# Designing a minibinder for a Dependentiae nucleotidyltransferase

A helical surface crowded with charged side chains poses an awkward chemical problem: water already satisfies those charges, so a binder has to replace whatever it displaces. The surface here belongs to a nucleotidyltransferase from unclassified Candidatus Dependentiae, possibly just one domain of it. All structures and outcomes below were computed, and none was measured.

Target sequence: MEKIKNRQNSLEKSINSLERSVEKYKNKKFTDLNDYQEFRDSIIQRFEFTTDIFWKFISDYLKDEYSMQLDIIRPKPVLKESQNVGILSQEEHDLAIKMIESRNITSHSYNEELAEKITHEIPQYFDLIKTVFNRIKS

Starting binder, 74 residues: NNPNGKPSLYTKEDGELIPEIVRMEVEEAQDDAALIKRLQRVIRVIRAGGAGDKDVEAAAKELQEFIEELKARQ

Backbone model:
């Protein structure tokens, strides 16, 4: 099986997993503070994995569909190239950059205030990932 | 969505993702120390999603054993 097909299947599963968490967050039916805090940790970590798989899927897509040689395999350069070839609109690229910055914050700095801010932002990042994925998946 | 009002944080799809997540972390890691840190995070995620689930704990134990092998070869 091609590398991009494996990545596509993993991204789809990760999107589905994140979607269930986003819907639970929108319903906001938590039994107590500990239940919410466990959920918040889980949705943030699902967001991290989904974001990581997403930009790598974009990288694979650029290599396979555009025959692109990417010298720098890092999230922001990959996302910029996807805008350059028309996969992402400017607005989608700008939101994706904010998403990458939020993902980096969760890995390096973590406190109650940042966790709440990022959790509030995750639904819009989920919508971005799902929209772009559905547009370009085979 | 779970119509019973409590969406499960751990599902069959989450379990199917673990091997691909591990493969991705192995591809990303620059050395064994970085890989260890990434795998420790995978363990935290799967436990947060499925605390008390026997399949989750078996997967977590398997990953912890792999981490110990990595530590041993430095």
């Amino acid at each position: 099986m091609e590398k991009i097909k494996n990545r596509q299947n993993s991204l789809e599963k990760s999107i589905n997993s994140l979607e269930r968490s986003v819907e639970k967050y929108k319903n906001k039916k938590f039994t107590d503070l500990n239940d919410y805090q466990e959920f918040r940790d889980s949705i943030i970590q699902r967001f991290e994995f989904t974001t990581d798989i997403f930009w790598k899927f974009i990288s694979d897509y650029l290599k396979d569909e555009y025959s692109m040689q990417l010298d720098i395999i890092r999230p922001k350069p990959v996302l910029k190239e996807s805008q350059n070839v028309g996969i992402l609109s400017q607005e989608e690229h700008d939101l994706a950059i904010k998403m990458i910055e939020s993902r980096n914050i969760t890995s390096h700095s973590y406190n109650e205030e940042l966790a709440e801010k990022i959790t509030h932002e995750i639904p819009q990042y989920f919508d971005l990932i799902k929209t772009v994925f559905n547009r370009i998946k085979s | 969505n779970n119509p019973n009002g409590k969406p499960s944080l751990y599902t069959k799809e989450d379990g199917e993702l673990i091997p691909e997540i591990v493969r991705m972390e192995v591809e990303e890691a620059q050395d064994d120390a970085a890989l260890i840190k990434r795998l420790q995070r995978v363990i935290r995620v799967i436990r947060a999603g499925g605390a008390g689930d026997k399949d989750v704990e078996a997967a977590a134990k398997e990953l912890q054993e792999f981490i110990e092998e990595l530590k041993a070869r430095q």

Mutations always refer to the binder, and target residues are marked as such. Each trial was built on the current lead, the best design up to that point.

## Helix 2 and the flanking loops

Trial 1 made E16A+R41Y, removing charges from helices 1 and 2. The starting binder had no reliable docked position, so neither old residue had assignable partners. Against that baseline, the pair lowered predicted affinity. The variant had no reliable position either, leaving no contacts to explain the result.

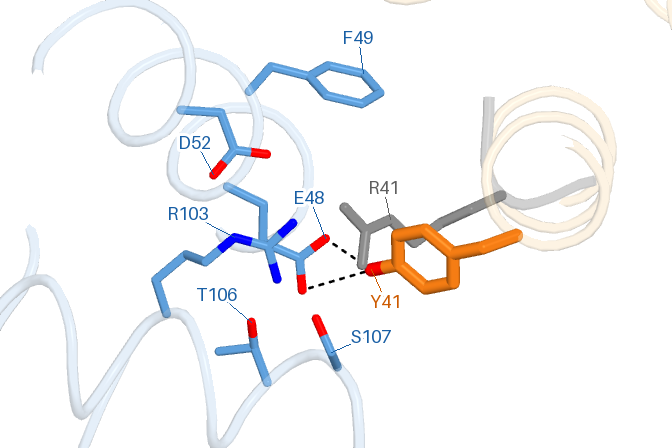
R41Y near target E48, F49 and R103, with the old side chain gray, the new one orange and target residues blue. These views use one predicted model apiece and draw its polar contacts as dashes; only those that persist from model to model count as bonds in the text.

Trial 2 made V42L+G52E, in helix 2 and the following loop, again without known partners. Here predicted binding rose sharply, and the variant became the current lead. A defined complex emerged, with L42 grazing target Q45 and E52 making no lasting contact. Leucine's longer reach and greater helix propensity may have helped, but the mutations were not separated.

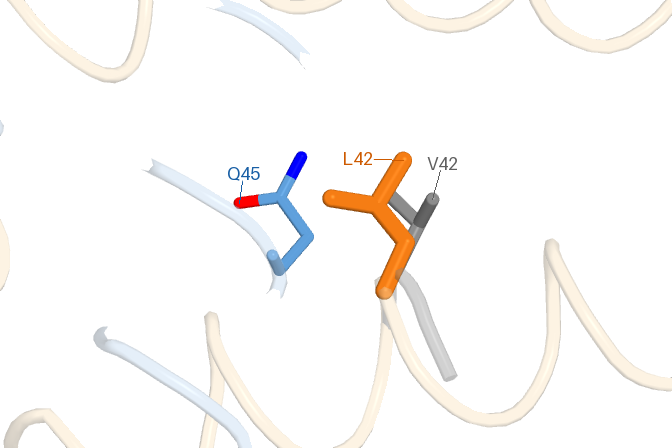
V42L beside target Q45, with the old binder superimposed on the new pose.

Trial 3 made Y10Q+A48H. Loop residue Y10 had brushed target R46, and A48 in helix 2 had rested against target E38. Modelled in complex, the variant seemed a weaker binder. H48 added a hydrogen bond to target E38, but Q10 made no stable contact, and L9 lost its packing against target K24 and F39. Loosening the loop may have outweighed the new bond.

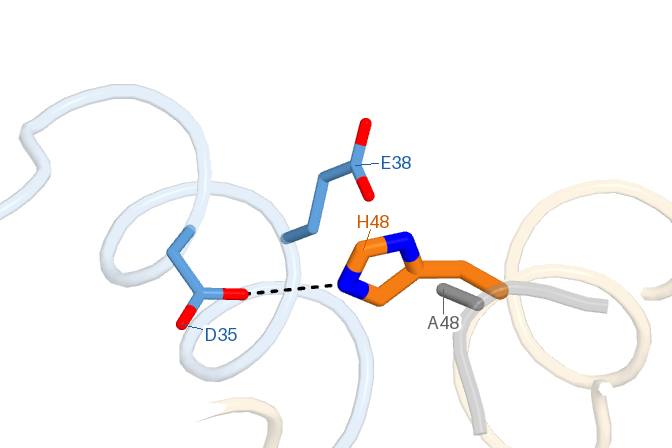
A48H with target D35 and E38.

Trial 4 made L9Y+R38Y. L9 had packed against target K24 and F39, its backbone hydrogen-bonded to target R46. R38, in helix 2, had formed a salt bridge with target E48 despite lying near target R103. For predicted binding, the pair was harmful. Y9 gained contacts, including a hydrogen bond to target D35, but the binder shifted and both the R38 bridge and D14's bridge to target R20 disappeared. Those losses plausibly outweighed the gains.

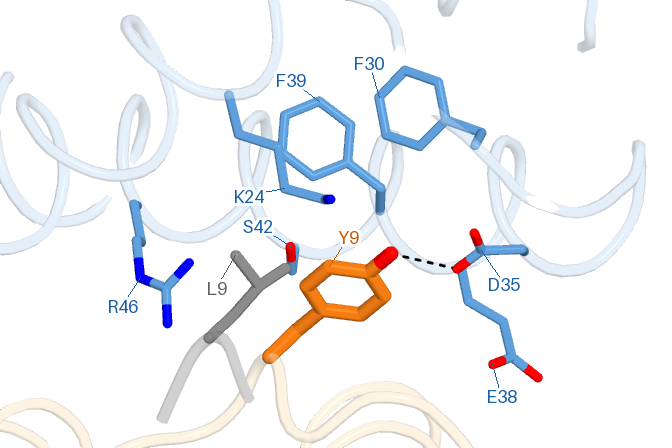
L9Y among target K24, D35, F39 and R46.

Trial 5 made L42V+A51P, reverting the leucine that grazed target Q45 and altering a loop alanine without partners. Against the target, the variant was predicted to perform worse than the current lead. Neither new residue held a contact, and R38 lost its bridge to target E48. This fitted a role for leucine's reach, although proline could also have distorted the loop.

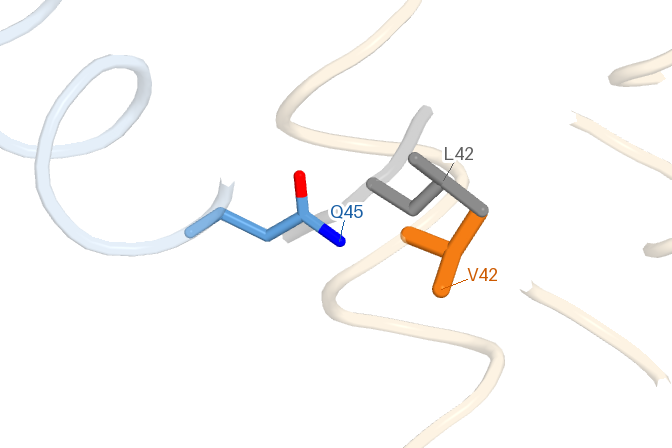
L42V beside target Q45.

## The N-terminal loop and the helical contact face

Trial 6 made L9K+L17F+E20D+A48G. L9 had lain against target K24 and F39, and A48 against target E38. In helix 1, L17 had packed against target S10, K13, S14 and F49, while E20 hydrogen-bonded to target S10 and touched target F49. Benchmarked against the current lead, the variant ranked far lower for predicted binding and had no dependable pose. Lysine near target K24 could have been repelled, and aspartate and glycine suit helices poorly, but no single cause was isolated.

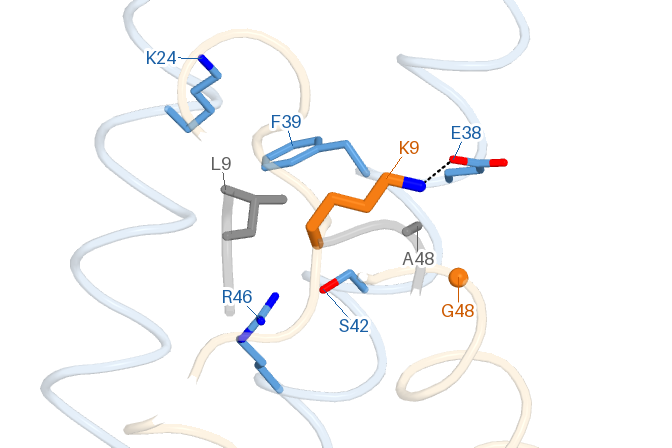
L9K and A48G with target K24, E38, F39 and R46.

Trial 7 made R38K+R44M in helix 2. R38 had paired with target E48, while R44 only skimmed target D41. Relative to the current lead, predicted affinity fell. Neither replacement kept a contact, and L17 and E20 came off target F49. Lysine preserved the charge, so arginine's reach and broad hydrogen-bonding group may have mattered, though R44M could have contributed.

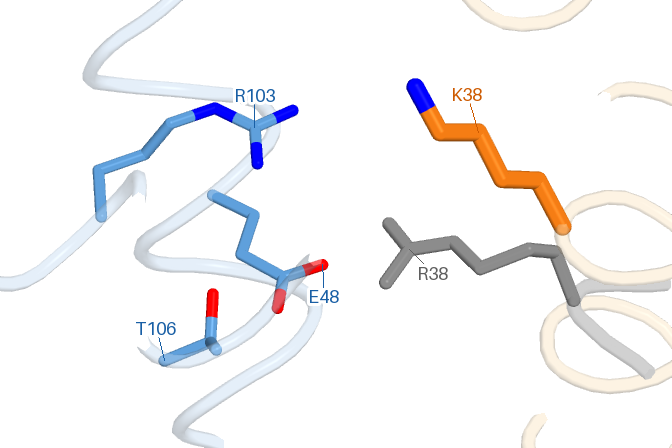
R38K with target E48, R103 and T106.

Trial 8 made L9V+R41M. L9 had contacted target K24, F39 and R46, while R41 packed against target Q45 and bridged to target E48. Here predicted binding dropped steeply, and the model could no longer place the binder reliably. Valine is shorter and methionine cannot form a salt bridge, so separate anchors may have weakened together.

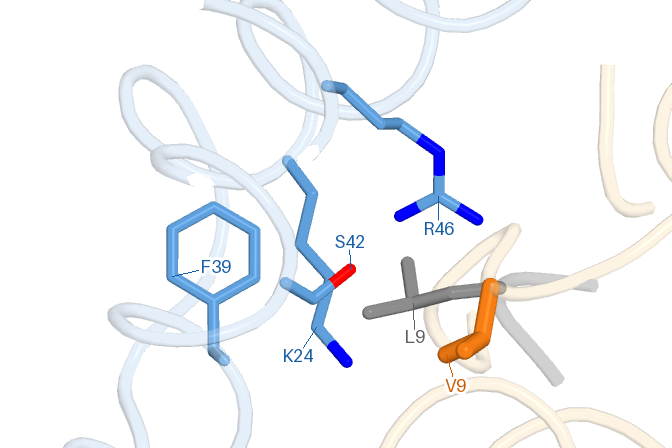
L9V near target K24, F39 and R46, with the variant overlaid on the earlier pose.

Trial 9 made Q30F+R38L, replacing a loop glutamine that brushed target H108 and the arginine paired with target E48. The modelled variant appeared to be a much weaker binder, without a trustworthy pose. Leucine would have removed any repulsion from target R103, but also the salt bridge, possibly the more valuable interaction.

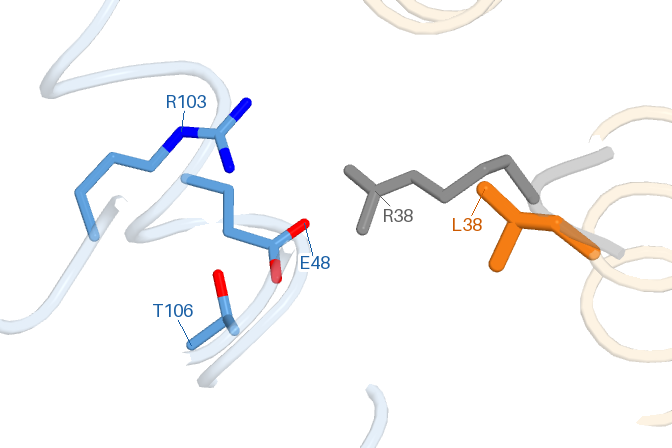
R38L near target E48 and R103, with the variant overlaid on the earlier pose.

## Helix 1

Trial 10 made E16Q+E20I. E16 had bridged to target K13, and E20 had contacted target S10 and F49. For predicted binding, the pair was very harmful, and no dependable complex remained. Removing both carboxylates probably left the helix poorly matched to this polar, basic patch.

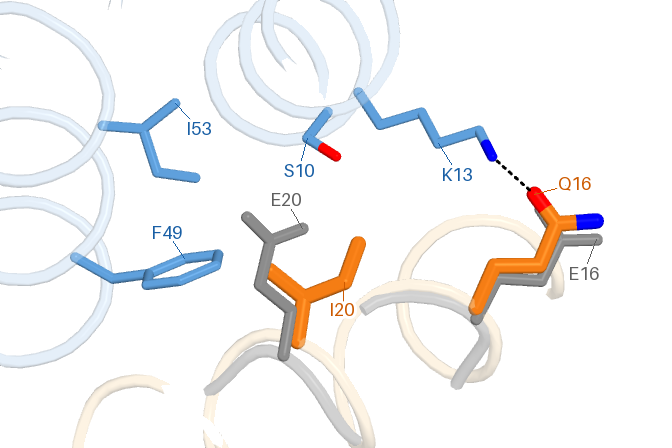
E20I and E16Q with target S10, K13 and F49.

Trial 11 returned to the interface's edge with L9P+A48S. L9 had packed against target K24 and F39, and A48 against target E38. The variant was predicted to perform worse than the current lead. P9 kept the backbone hydrogen bond to target R46 but lost the packing, and S48 made no lasting contact. The backbone bond apparently could not stand in for side-chain packing.

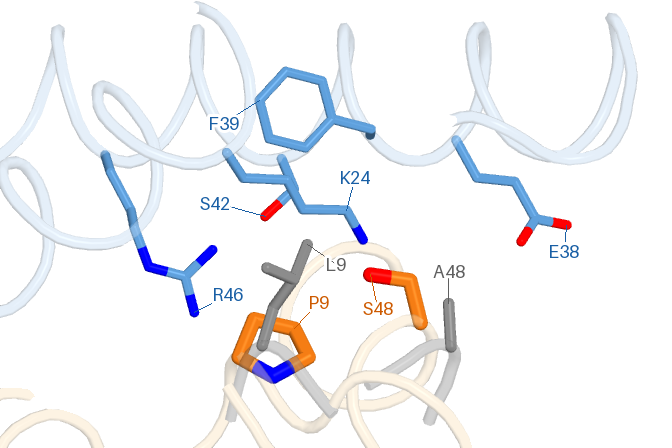
L9P and A48S with target K24, E38, F39 and R46.

Trial 12 made D14N+L17I+I21F+E27Y along helix 1. D14 had bridged to target R20 and R46 and hydrogen-bonded to target S17. L17 and I21 had both packed against target F49, and E27 had paired with target K56. The variant ranked far below the current lead for predicted binding and could not be docked with confidence. Lost charges, altered packing or both could have been responsible.

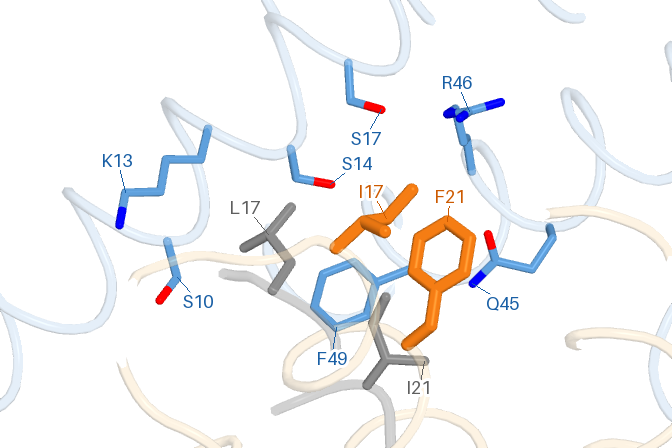
L17I and I21F near target S14, R46 and F49, with the variant overlaid on the earlier pose.

Trial 13 made P7W+D14N+E20L+R44I. P7 and R44 had lightly touched target K24 and D41, respectively. D14 had paired with target R20 and R46, and E20 had hydrogen-bonded to target S10. With the current lead as baseline, predicted affinity fell heavily and the pose became uncertain. Neutralizing helix 1 was again a plausible cause, though not an isolated one.

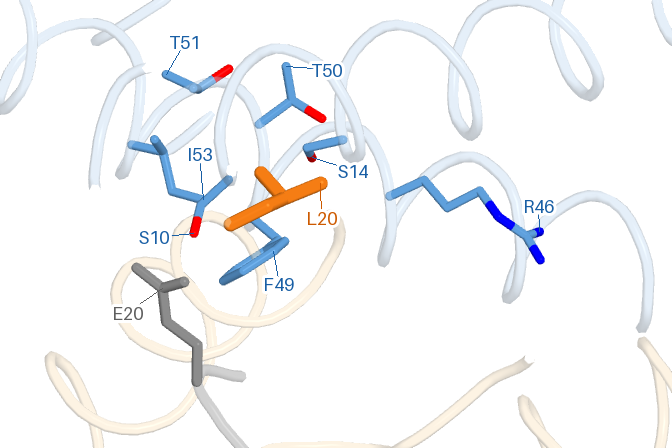
E20L near target S10, F49 and I53, with the variant overlaid on the earlier pose.

## The loop before helix 1

Trial 14 made P3Q+Y10F. P3 had no stable partner, and Y10 had brushed target R46. Here predicted binding rose, and the variant became the current lead. Q3 stayed free, and F10 still only brushed target R46. Elsewhere, E28 gained a bridge to target R103 and L42 packed against target Q45. Those gains had also appeared in the weaker variant of trial 3, so the contacts did not explain the improvement.

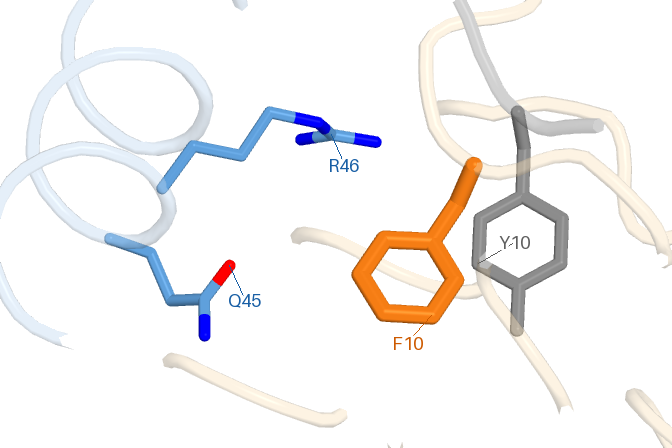
Y10F with target Q45 and R46.

Trial 15 made T11N+P19L+E57R+F66Y. Loop residue T11 had grazed target R20, while P19 in helix 1 and E57 and F66 in helix 3 had no steady partners. In the model, the variant seemed a stronger binder, and it became the current lead.

None of the new residues held a target contact, but the binder shifted. K6 gained bridges to target D35 and E38, and L9 packed against target E38. Meanwhile, E16 lost target K13, and L17 left target S10 and F49. The effect was presumably indirect, perhaps through removing a proline from helix 1.

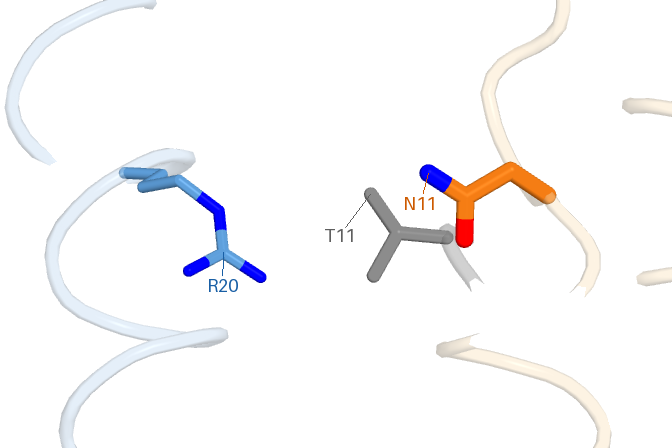
T11N beside target R20.

## Around target F49 and E38

Trial 16 made R38W+L42Y. R38 had bridged to target E48 and packed against target F49, while L42 lay against target Q45 and F49. For predicted binding, the pair was severely harmful, leaving no reliable pose. The large rings may have crowded this patch while also removing the salt bridge.

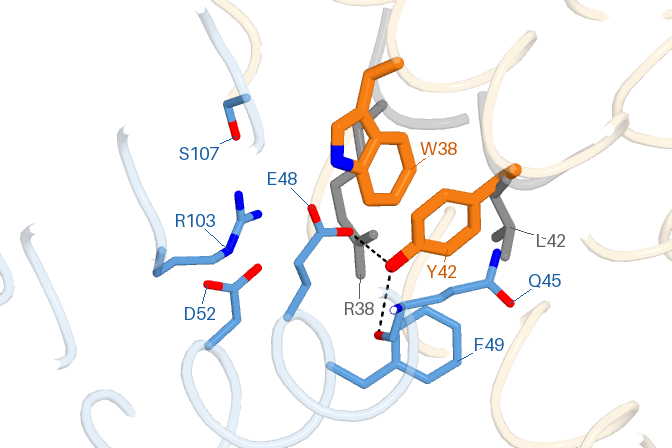
R38W and L42Y with target Q45, E48, F49 and R103.

Trial 17 made G15L+A48R. G15 in helix 1 had no partner, and A48 had skimmed target E38. The variant was predicted to perform about on par with the current lead, which was kept. L15 stayed free, while R48 bridged to target D41, hydrogen-bonded to target Q37 and packed against target Q37 and E38. Such peripheral polar contacts may only have repaid the cost of displacing water.

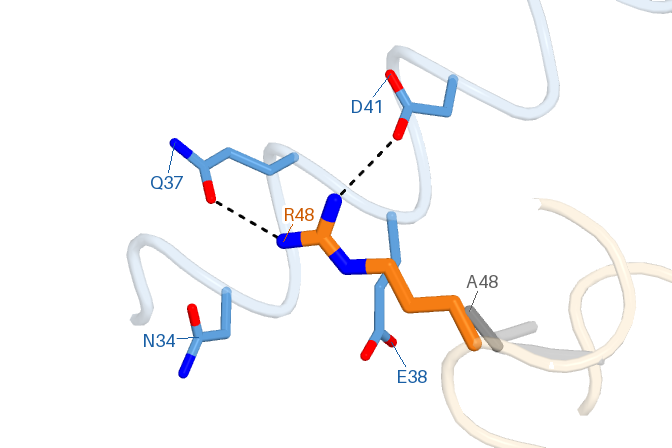
A48R with target Q37, E38 and D41.

Trial 18 made G15L+E25M, changing the same glycine and a helix 1 glutamate close to the like-charged target D52. The variant ranked about equally for predicted binding and was not carried forward. M25 removed that repulsion and packed against target F49, but R41 lost its hydrogen bond to the backbone of target T106. The effects may have cancelled.

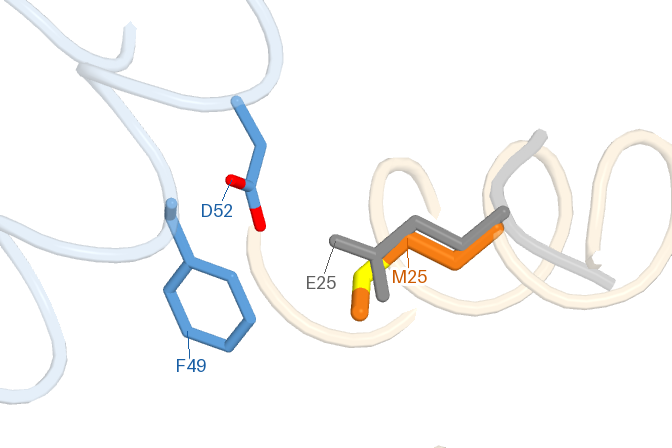
E25M with target F49 and D52.

Trial 19 made E20L+L42I. E20 had hydrogen-bonded to target S10 and bridged to target K13, while L42 packed against target Q45 and F49. Against the current lead, predicted affinity fell sharply. L20 merely grazed its former partners. I42 kept its contacts, but I18 and R38 came off target F49. Both the missing carboxylate and isoleucine's different branching could have contributed.

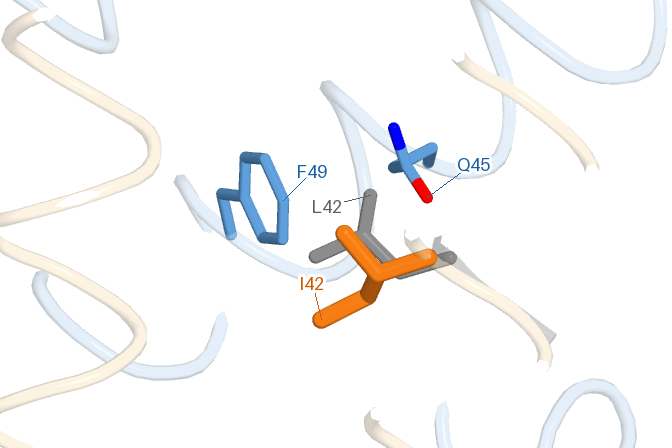
L42I with target Q45 and F49.

## What the target asks of a binder

The best design came from trial 15 and carried P3Q+Y10F+T11N+P19L+V42L+G52E+E57R+F66Y. It had a confidently modelled interface and far better predicted binding than the start.

Final binder: NNQNGKPSLFNKEDGELILEIVRMEVEEAQDDAALIKRLQRLIRVIRAGGAEDKDVRAAAKELQEYIEELKARQ

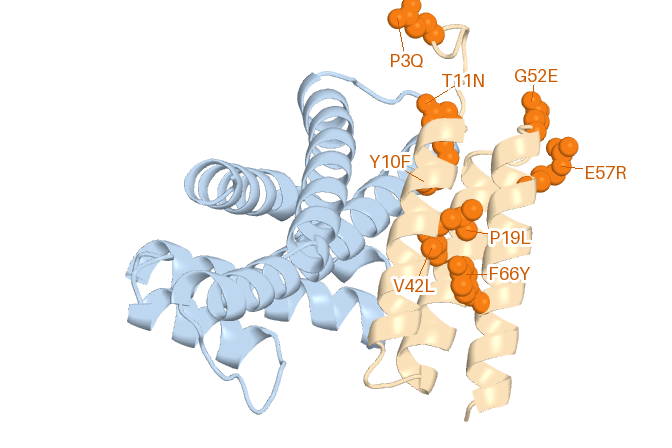
The final complex, with the target pale blue, the binder pale orange and mutated side chains as orange spheres.

The predictions favored medium-sized aliphatic side chains around target F49, supplied by binder I18, I21 and L42, with V45 nearby against target D41 and Q45. In the loop, they favored leucine at binder position 9, against target E38, F39 and S42, and phenylalanine at position 10, against target S42 and R46.

Around that packing, they favored matched charges. Binder R38 and R41 paired with target E48, and binder K6 with target D35 and E38. Binder D14 met target R46, binder E20 met target S10 and K13, and binder E28 met target K3, R7 and K56.

The models argued against replacing binder L9, D14, E20, R38 or L42, even conservatively, although every trial changed several residues, so these preferences remain inferences. Extra contacts at binder positions 25 and 48 brought no clear predicted gain, whereas mutations making no direct contact did. The predictions therefore favored preserving the packing and charge pairs while exploring the residues that position them.